A tryptophan on a helix of the target, a Bacillaceae acyl carrier protein, marked one end of the site, which ran on past isoleucines and acidic side chains to an aromatic patch. The starting binder was helical and met this surface with its first and third helices. Every structure and effect described here was computed, and binding was never measured.

Target sequence: MTNSQKIKEVLVQLKTEVQTIDSDASWGKAIEKHDLILIGENFNKIDSIEFCHSLKEIHNIDISYGDLLQIIPTLCDSLNMKNEPAFFGEDTSKLAGYYIELF

Starting binder: NLEELIEELLEVQFEIASFLNDFDEDEDDEEVKKKIKKARKAFKILEEAINEFIERVKKSGGDKEYIKAAERLLERAKELFDKLIKLVEDAQ

Predicted complex (target, then binder):
């Protein structure tokens, strides 16, 4: 199975599990399980830096950050997940990462 | 609110990651020094903000899960900065 397919399955798993968050306690448990910070009003948004770390350390998917950034738009499109590029200051020519909305 | 503060901290983390991704071994020493100085400043700002946030949550009796999240951000930012420094040292 390709890294892209494995990462896609992780996104689906996260989407399912994050939808069960209903308290600060369940939020904390999800963060601890995936070693991944969940943000937003519905705790449904992740950042690509935290995601890359979670993929490597929790899911044993060895992917460089640059390679992850290249595939995130395609993965999100295939899962109907929104993504938002993150840039530094006012320099929109330098992609720093993505926020991904799991649902 | 707390989620908004965490998002602000993530923006600083992205800045450090950008310097790591933009490192060019062929850059002259002055440009490399400028990038390192900017990254170190960003890391120090994040470290101070996170420590201040943690103290506020402790004083207010706030939920310790927010402290755990902030500590995770600091740990990740430190890892990114250390990788940048090592990459520069290895290029010397």
């Amino acid at each position: 199975m390709t890294n892209s397919q494995k990462i896609k399955e992780v996104l689906v798993q996260l989407k399912t599990e994050v939808q069960t968050i209903d308290s600060d306690a369940s939020w904390g448990k999800a963060i601890e399980k995936h070693d991944l910070i969940l943000i937003g009003e519905n705790f449904n948004k992740i950042d690509s830096i935290e995601f890359c770390h979670s993929l490597k350390e929790i899911h044993n998917i060895d992917i460089s950050y640059g390679d992850l950034l290249q595939i995130i738009p395609t993965l999100c499109d295939s899962l109907n997940m929104k993504n938002e590029p993150a840039f530094f200051g006012e320099d929109t020519s330098k992609l720093a990462g993505y926020y991904i909305e799991l649902f | 609110n707390l989620e908004e503060l965490i998002e602000e901290l993530l923006e600083v983390q992205f800045e450090i990651a950008s310097f790591l991704n933009d490192f060019d071994e062929d850059e002259d020493d002055e440009e490399v020094k400028k990038k390192i100085k900017k990254a170190r400043k960003a890391f120090k700002i994040l470290e101070e903000a996170i420590n201040e946030f943690i103290e506020r949550v402790k004083k207010s009796g706030g939920d310790k899960e927010y402290i755990k999240a902030a500590e995770r951000l600091l740990e990740r930012a430190k890892e990114l900065f250390d990788k940048l420094i090592k990459l520069v040292e290895d290029a010397q």

Each step mutated the parent, the best binder up to that point, and was compared with it.

The first step was E3K+A69V. E3 on helix 1 grazed target G40, and A69 on helix 3 grazed target W27 and I37. Predicted binding was essentially unchanged, and the parent stayed. V69 packed on W27, but K3 found no steady partner, and the salt bridge from binder E7 to target K45 was among the contacts lost, so gains and losses may have cancelled.

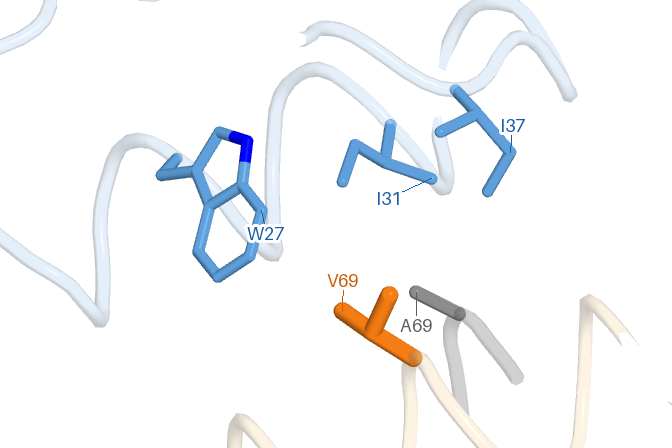
A69V near target W27, I31 and I37, with the old side chain gray, the new one orange and target residues blue. Only one of the repeated predictions is pictured each time, with dashes for its possible hydrogen bonds; the description keeps to bonds found in a majority of the models.

L73F enlarged a helix 3 leucine that rested on target I37. Predicted affinity fell, and the mutation was dropped. The complex could not be modelled with confidence; perhaps a rigid ring was too bulky here.

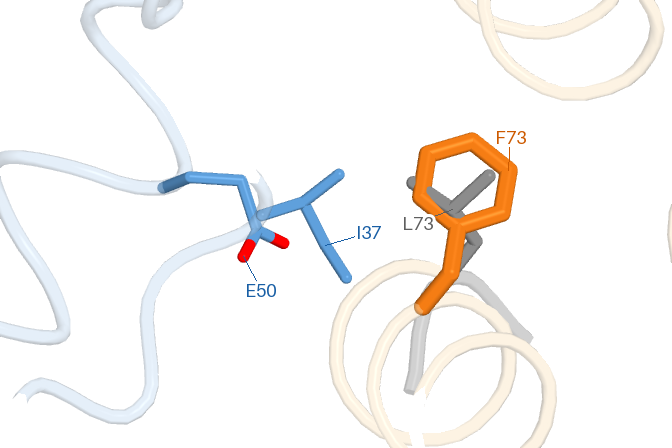
L73F beside target I37 and E50.

Next came E15F+R72K+R76H. E15 lay against target F88. On helix 3, R72 packed on target I31 and I37 and paired with D35, while R76 formed salt bridges to target D35 and E50 and a hydrogen bond to H53. The modelled interface improved, making this the new parent. F15 lay on F88, K72 added a salt bridge to target E32, and H76 packed against and hydrogen-bonded to D35, E50 and H53. Each looked chemically suitable, but none could be credited alone.

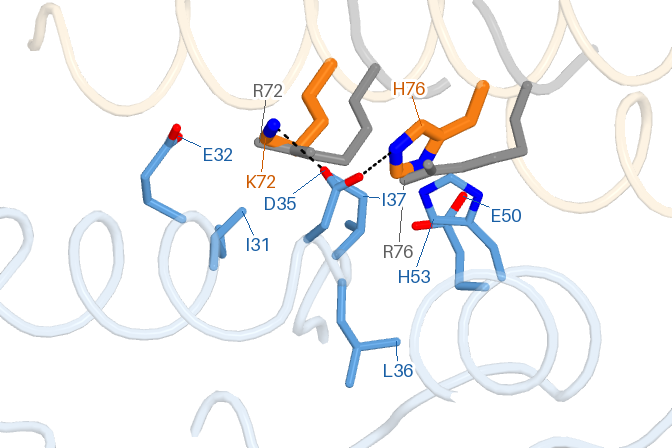
R72K+R76H among target I31, E32, D35, I37, E50 and H53.

F14L+A17K+F19L altered helix 1, where F14 spanned target D47, I49, A86, A96, G97 and Y99, A17 touched I49, and F19 brushed F88. The variant scored far below the parent and was discarded. No reliable pose emerged. Shrinking the well-packed ring and putting a charge against I49 were both plausible causes.

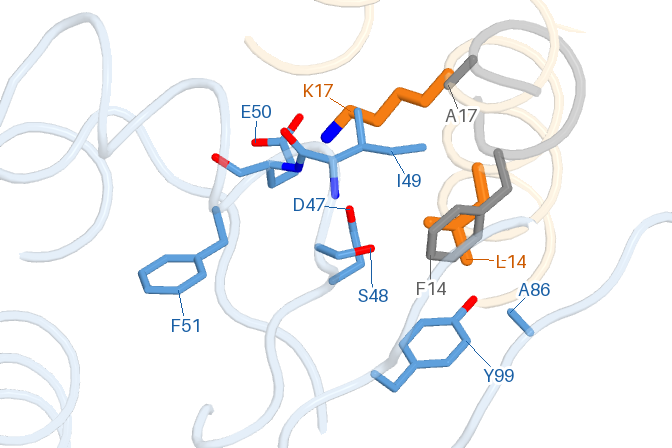
F14L+A17K laid onto the parent's pose, near target D47, I49, A86 and Y99.

In L10H+S18K+E65L, the replaced residues had packed on target I39 and D47 (L10), F88 (S18), and D24, A25 and W27 (E65, on helix 3). Predicted binding was much weaker, so the parent stood. The placement was uncertain, though a polar ring may have been a poor substitute for leucine against I39.

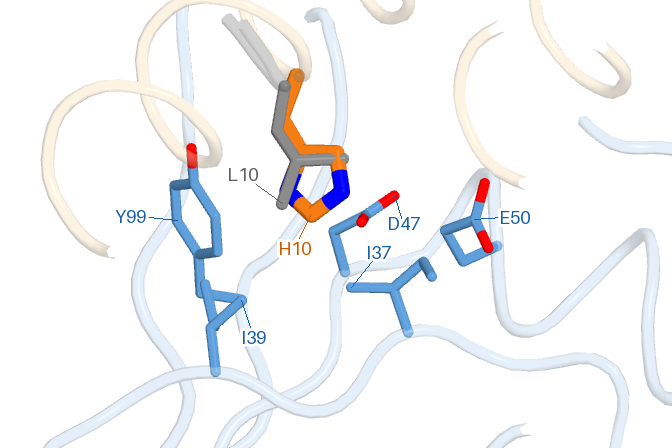
L10H near target I37, I39, D47 and Y99.

L80F changed a helix 3 residue that only just reached target I49. It scored level with the parent and was not kept. The ring packed on I49, but binder Q13 lost a hydrogen bond to target E50, possibly offsetting the gain.

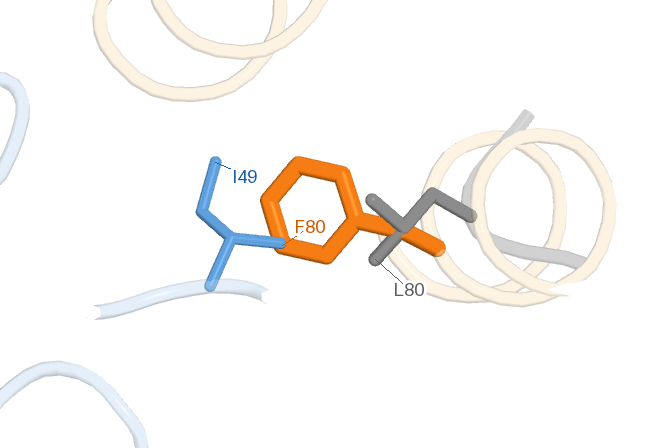
L80F beside target I49.

F19M replaced the helix 1 ring that skimmed target F88. Predicted affinity held steady, and F19 stayed. M19 made no lasting contact, suggesting a peripheral position, although binder A17 now touched target Y65.

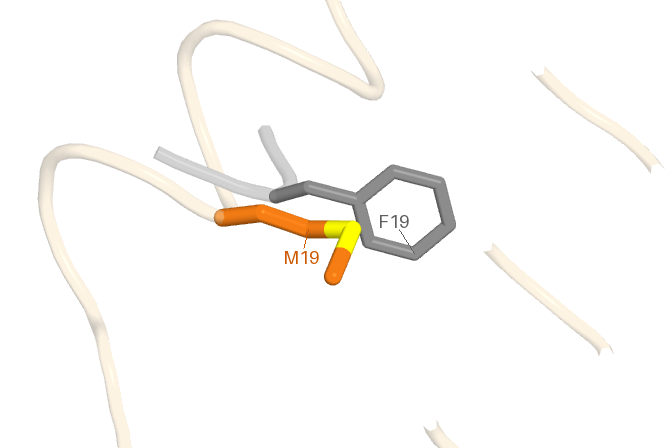
F19M, with no target residue close enough to be drawn.

K38F+E65D combined a helix 2 position that had no steady target contact with the glutamate lying on target D24, A25 and W27. The modelled interface deteriorated sharply, and both were dropped. Without a trustworthy pose, I could only guess that the shorter acid covered W27 less well or that F38 disturbed the binder's fold.

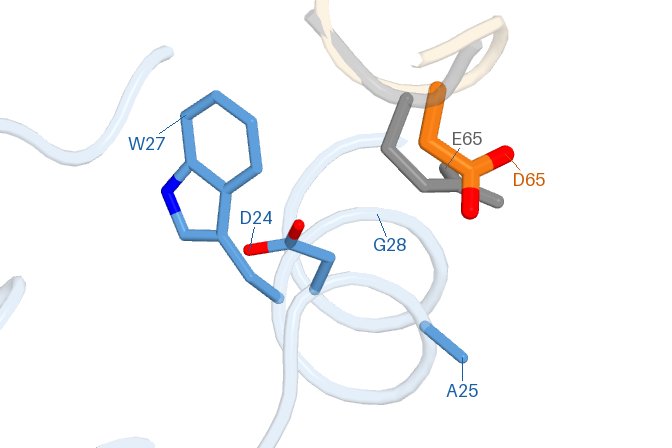
E65D near target D24, A25, W27 and G28.

In E3Q+E11M+E65G, E3 had by now been hydrogen-bonded to the backbone of target G40, E11 had grazed target Y99, and E65 had packed as before. This set was predicted to weaken binding and was rejected. Q3, M11 and G65 merely brushed target G40, F87 and W27, respectively. Binder K68 gained contact with target E32, but K72 lost its hold on E32 and I31. Removing a side chain beside W27 may have loosened helix 3.

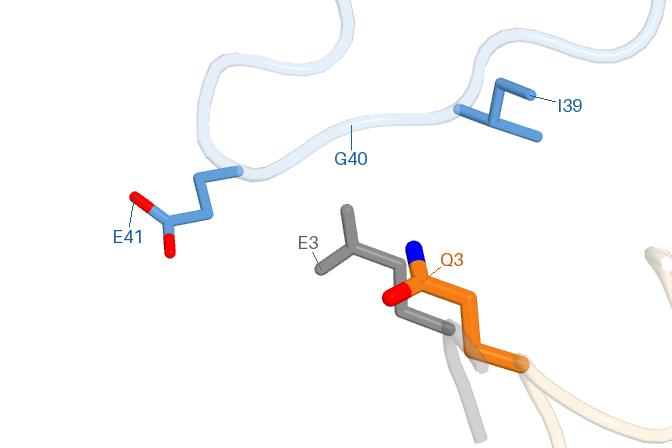
E3Q near target I39, G40 and E41.

F19R+Y66F+E79P involved the peripheral F19 and two helix 3 residues: Y66, packed on target D24 and W27, and E79, barely reaching target H53. Predicted affinity fell steeply, leaving the parent in place. The pose was unreliable. Proline within a helix was the obvious suspect, though the lost tyrosine hydroxyl might also have mattered.

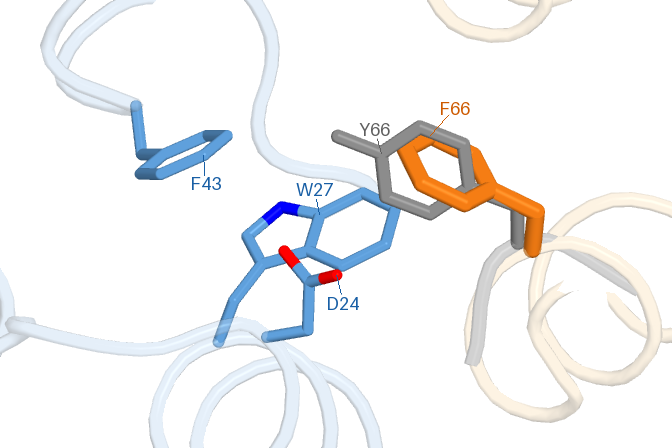
Y66F near target D24, W27 and F43.

L10S+Y66K+H76R replaced the leucine on target I39 and D47, the tyrosine on D24 and W27, and the histidine bonded to D35, E50 and H53. The variant scored below the parent and was set aside. S10 hydrogen-bonded to D47, K66 paired with D24, and R76 regained its salt bridges. However, these residues no longer packed on I39 or W27, and K72 lost its bridge to target E32. The new polar contacts apparently did not repay those losses.

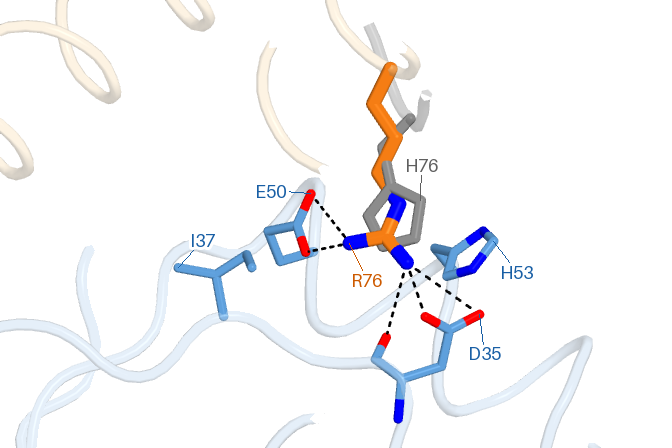
H76R among target D35, I37, E50 and H53.

D63S changed a loop aspartate that sat against target D24, acid facing acid. Predicted binding was stronger, and the mutation was carried forward. S63 kept the packing and hydrogen-bonded to D24. The likely explanation was that a small hydroxyl side chain turned repulsion into attraction.

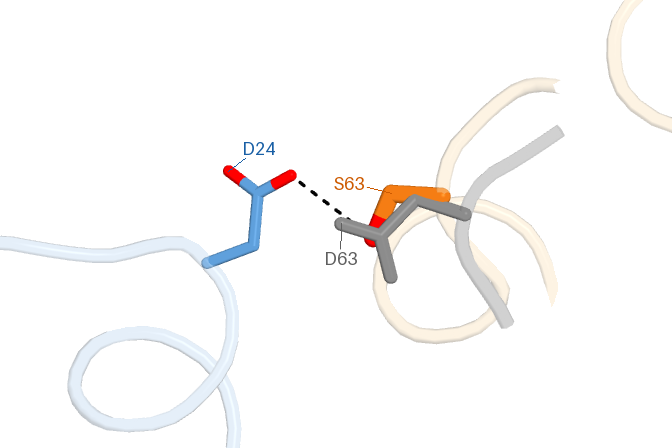
D63S beside target D24.

S63Y+K72M then replaced that serine on target D24, together with the lysine that packed on target I31, D35 and I37 and paired with E32 and D35. Predicted affinity dropped a long way, and neither was retained. Y63 had no steady contact, M72 kept the packing without the salt bridges, and binder E65 came close to the like-charged D24. The lost polar contacts probably outweighed new packing by binder L73.

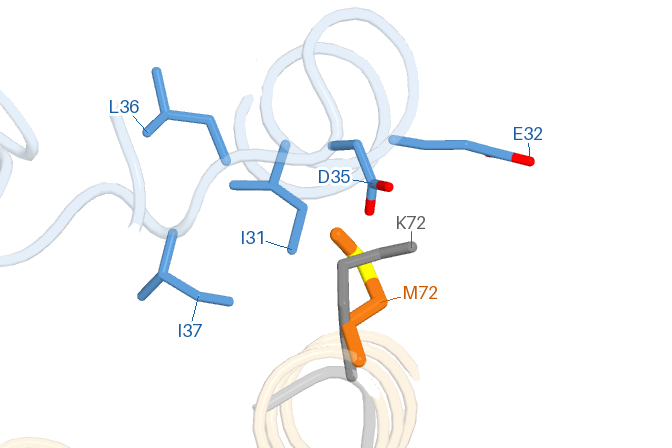
K72M near target I31, E32, D35 and I37.

F15M+S63H+K72F changed the same two positions, plus the ring on target F88. The modelled interface deteriorated badly, and the parent remained. There was no dependable pose to inspect, but phenylalanine, like methionine, could not have paired with target E32 and D35.

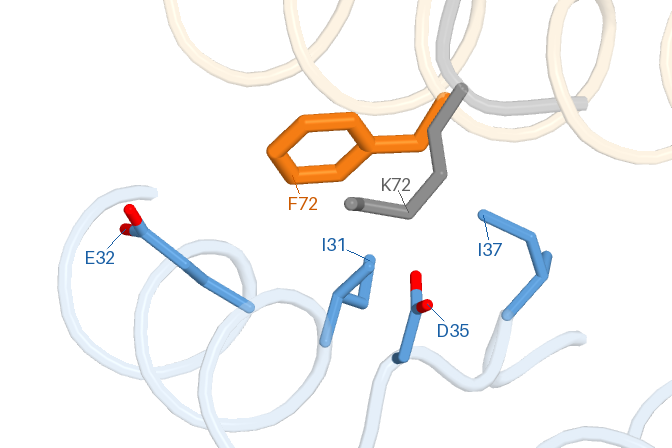
K72F near target I31, E32, D35 and I37.

F15H+G62E exchanged the ring on target F88 and a loop glycine with no steady target contact. The pair was predicted to strengthen binding and became the parent. H15 still packed on F88, while E62 found no partner. Binder L10 gained target A96 and L73 packed on I37, while E65 left A25. These shifts did not clearly explain the gain.

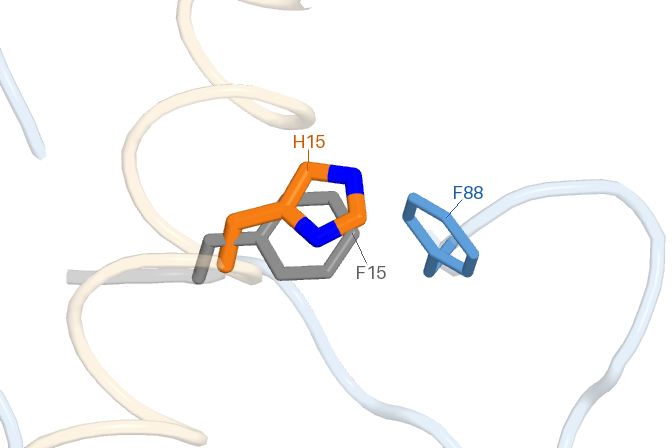
F15H beside target F88.

I6L+H15F+L73H altered I6, packed from helix 1 on target I39, D47 and Y99, along with H15 on F88 and L73 on I37. Predicted binding was far weaker, and the variant was discarded. Its pose was uncertain. F15 had been tolerated earlier, which pointed toward the reshaped side chain at 6 or the polar ring against I37.

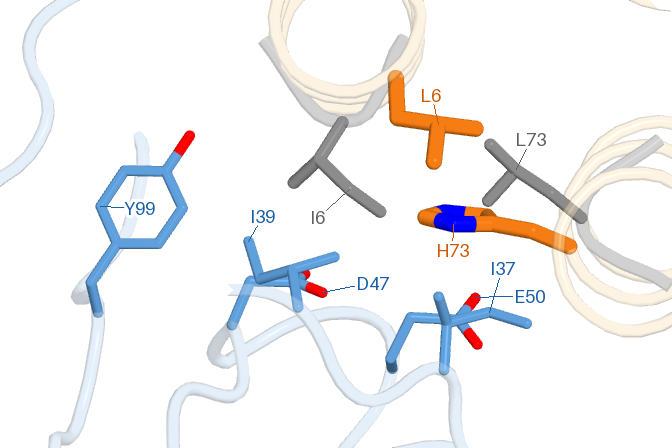
I6L+L73H laid onto the parent's pose, near target I37, I39, D47, E50 and Y99.

The best design overall carried E15H+G62E+D63S+R72K+R76H and scored far above the start, with a confidently modelled interface. Helix 1 sat differently than at the outset: I6 now lay on target I39, L10 on I49, A96 and Y99, and F14 on F88, K94 and A96.

Final binder: NLEELIEELLEVQFHIASFLNDFDEDEDDEEVKKKIKKARKAFKILEEAINEFIERVKKSGESKEYIKAAEKLLEHAKELFDKLIKLVEDAQ

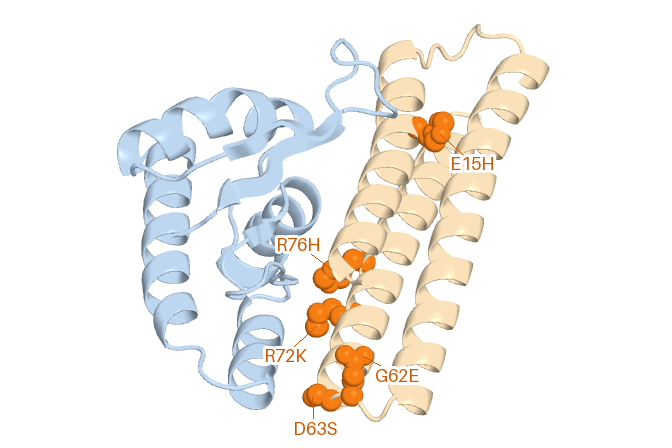
The whole final complex, with the target pale blue, the binder pale orange and side chains that differ from the start as orange spheres.

The predictions favored a binder whose helix 1 offered hydrophobic side chains at 6, 10 and 14 to the target surface from I39 and I49 to F88 and Y99, with histidine at 15 on F88. On helix 3, they favored E65 and Y66 against target W27, lysine at 72 for E32 and D35, leucine at 73 on I37, and hydrogen-bonding histidine at 76 among D35, E50 and H53. Many of these preferences rested on combined mutations. The single mutations gave the firmest advice: offer target D24 a serine rather than an aspartate at 63, avoid phenylalanine at 73, and expect little from the swaps tried at 19 and 80. More tentatively, the predictions argued against trading hydrophobic packing for polar contacts, removing the charge at 72, or putting proline within helix 3.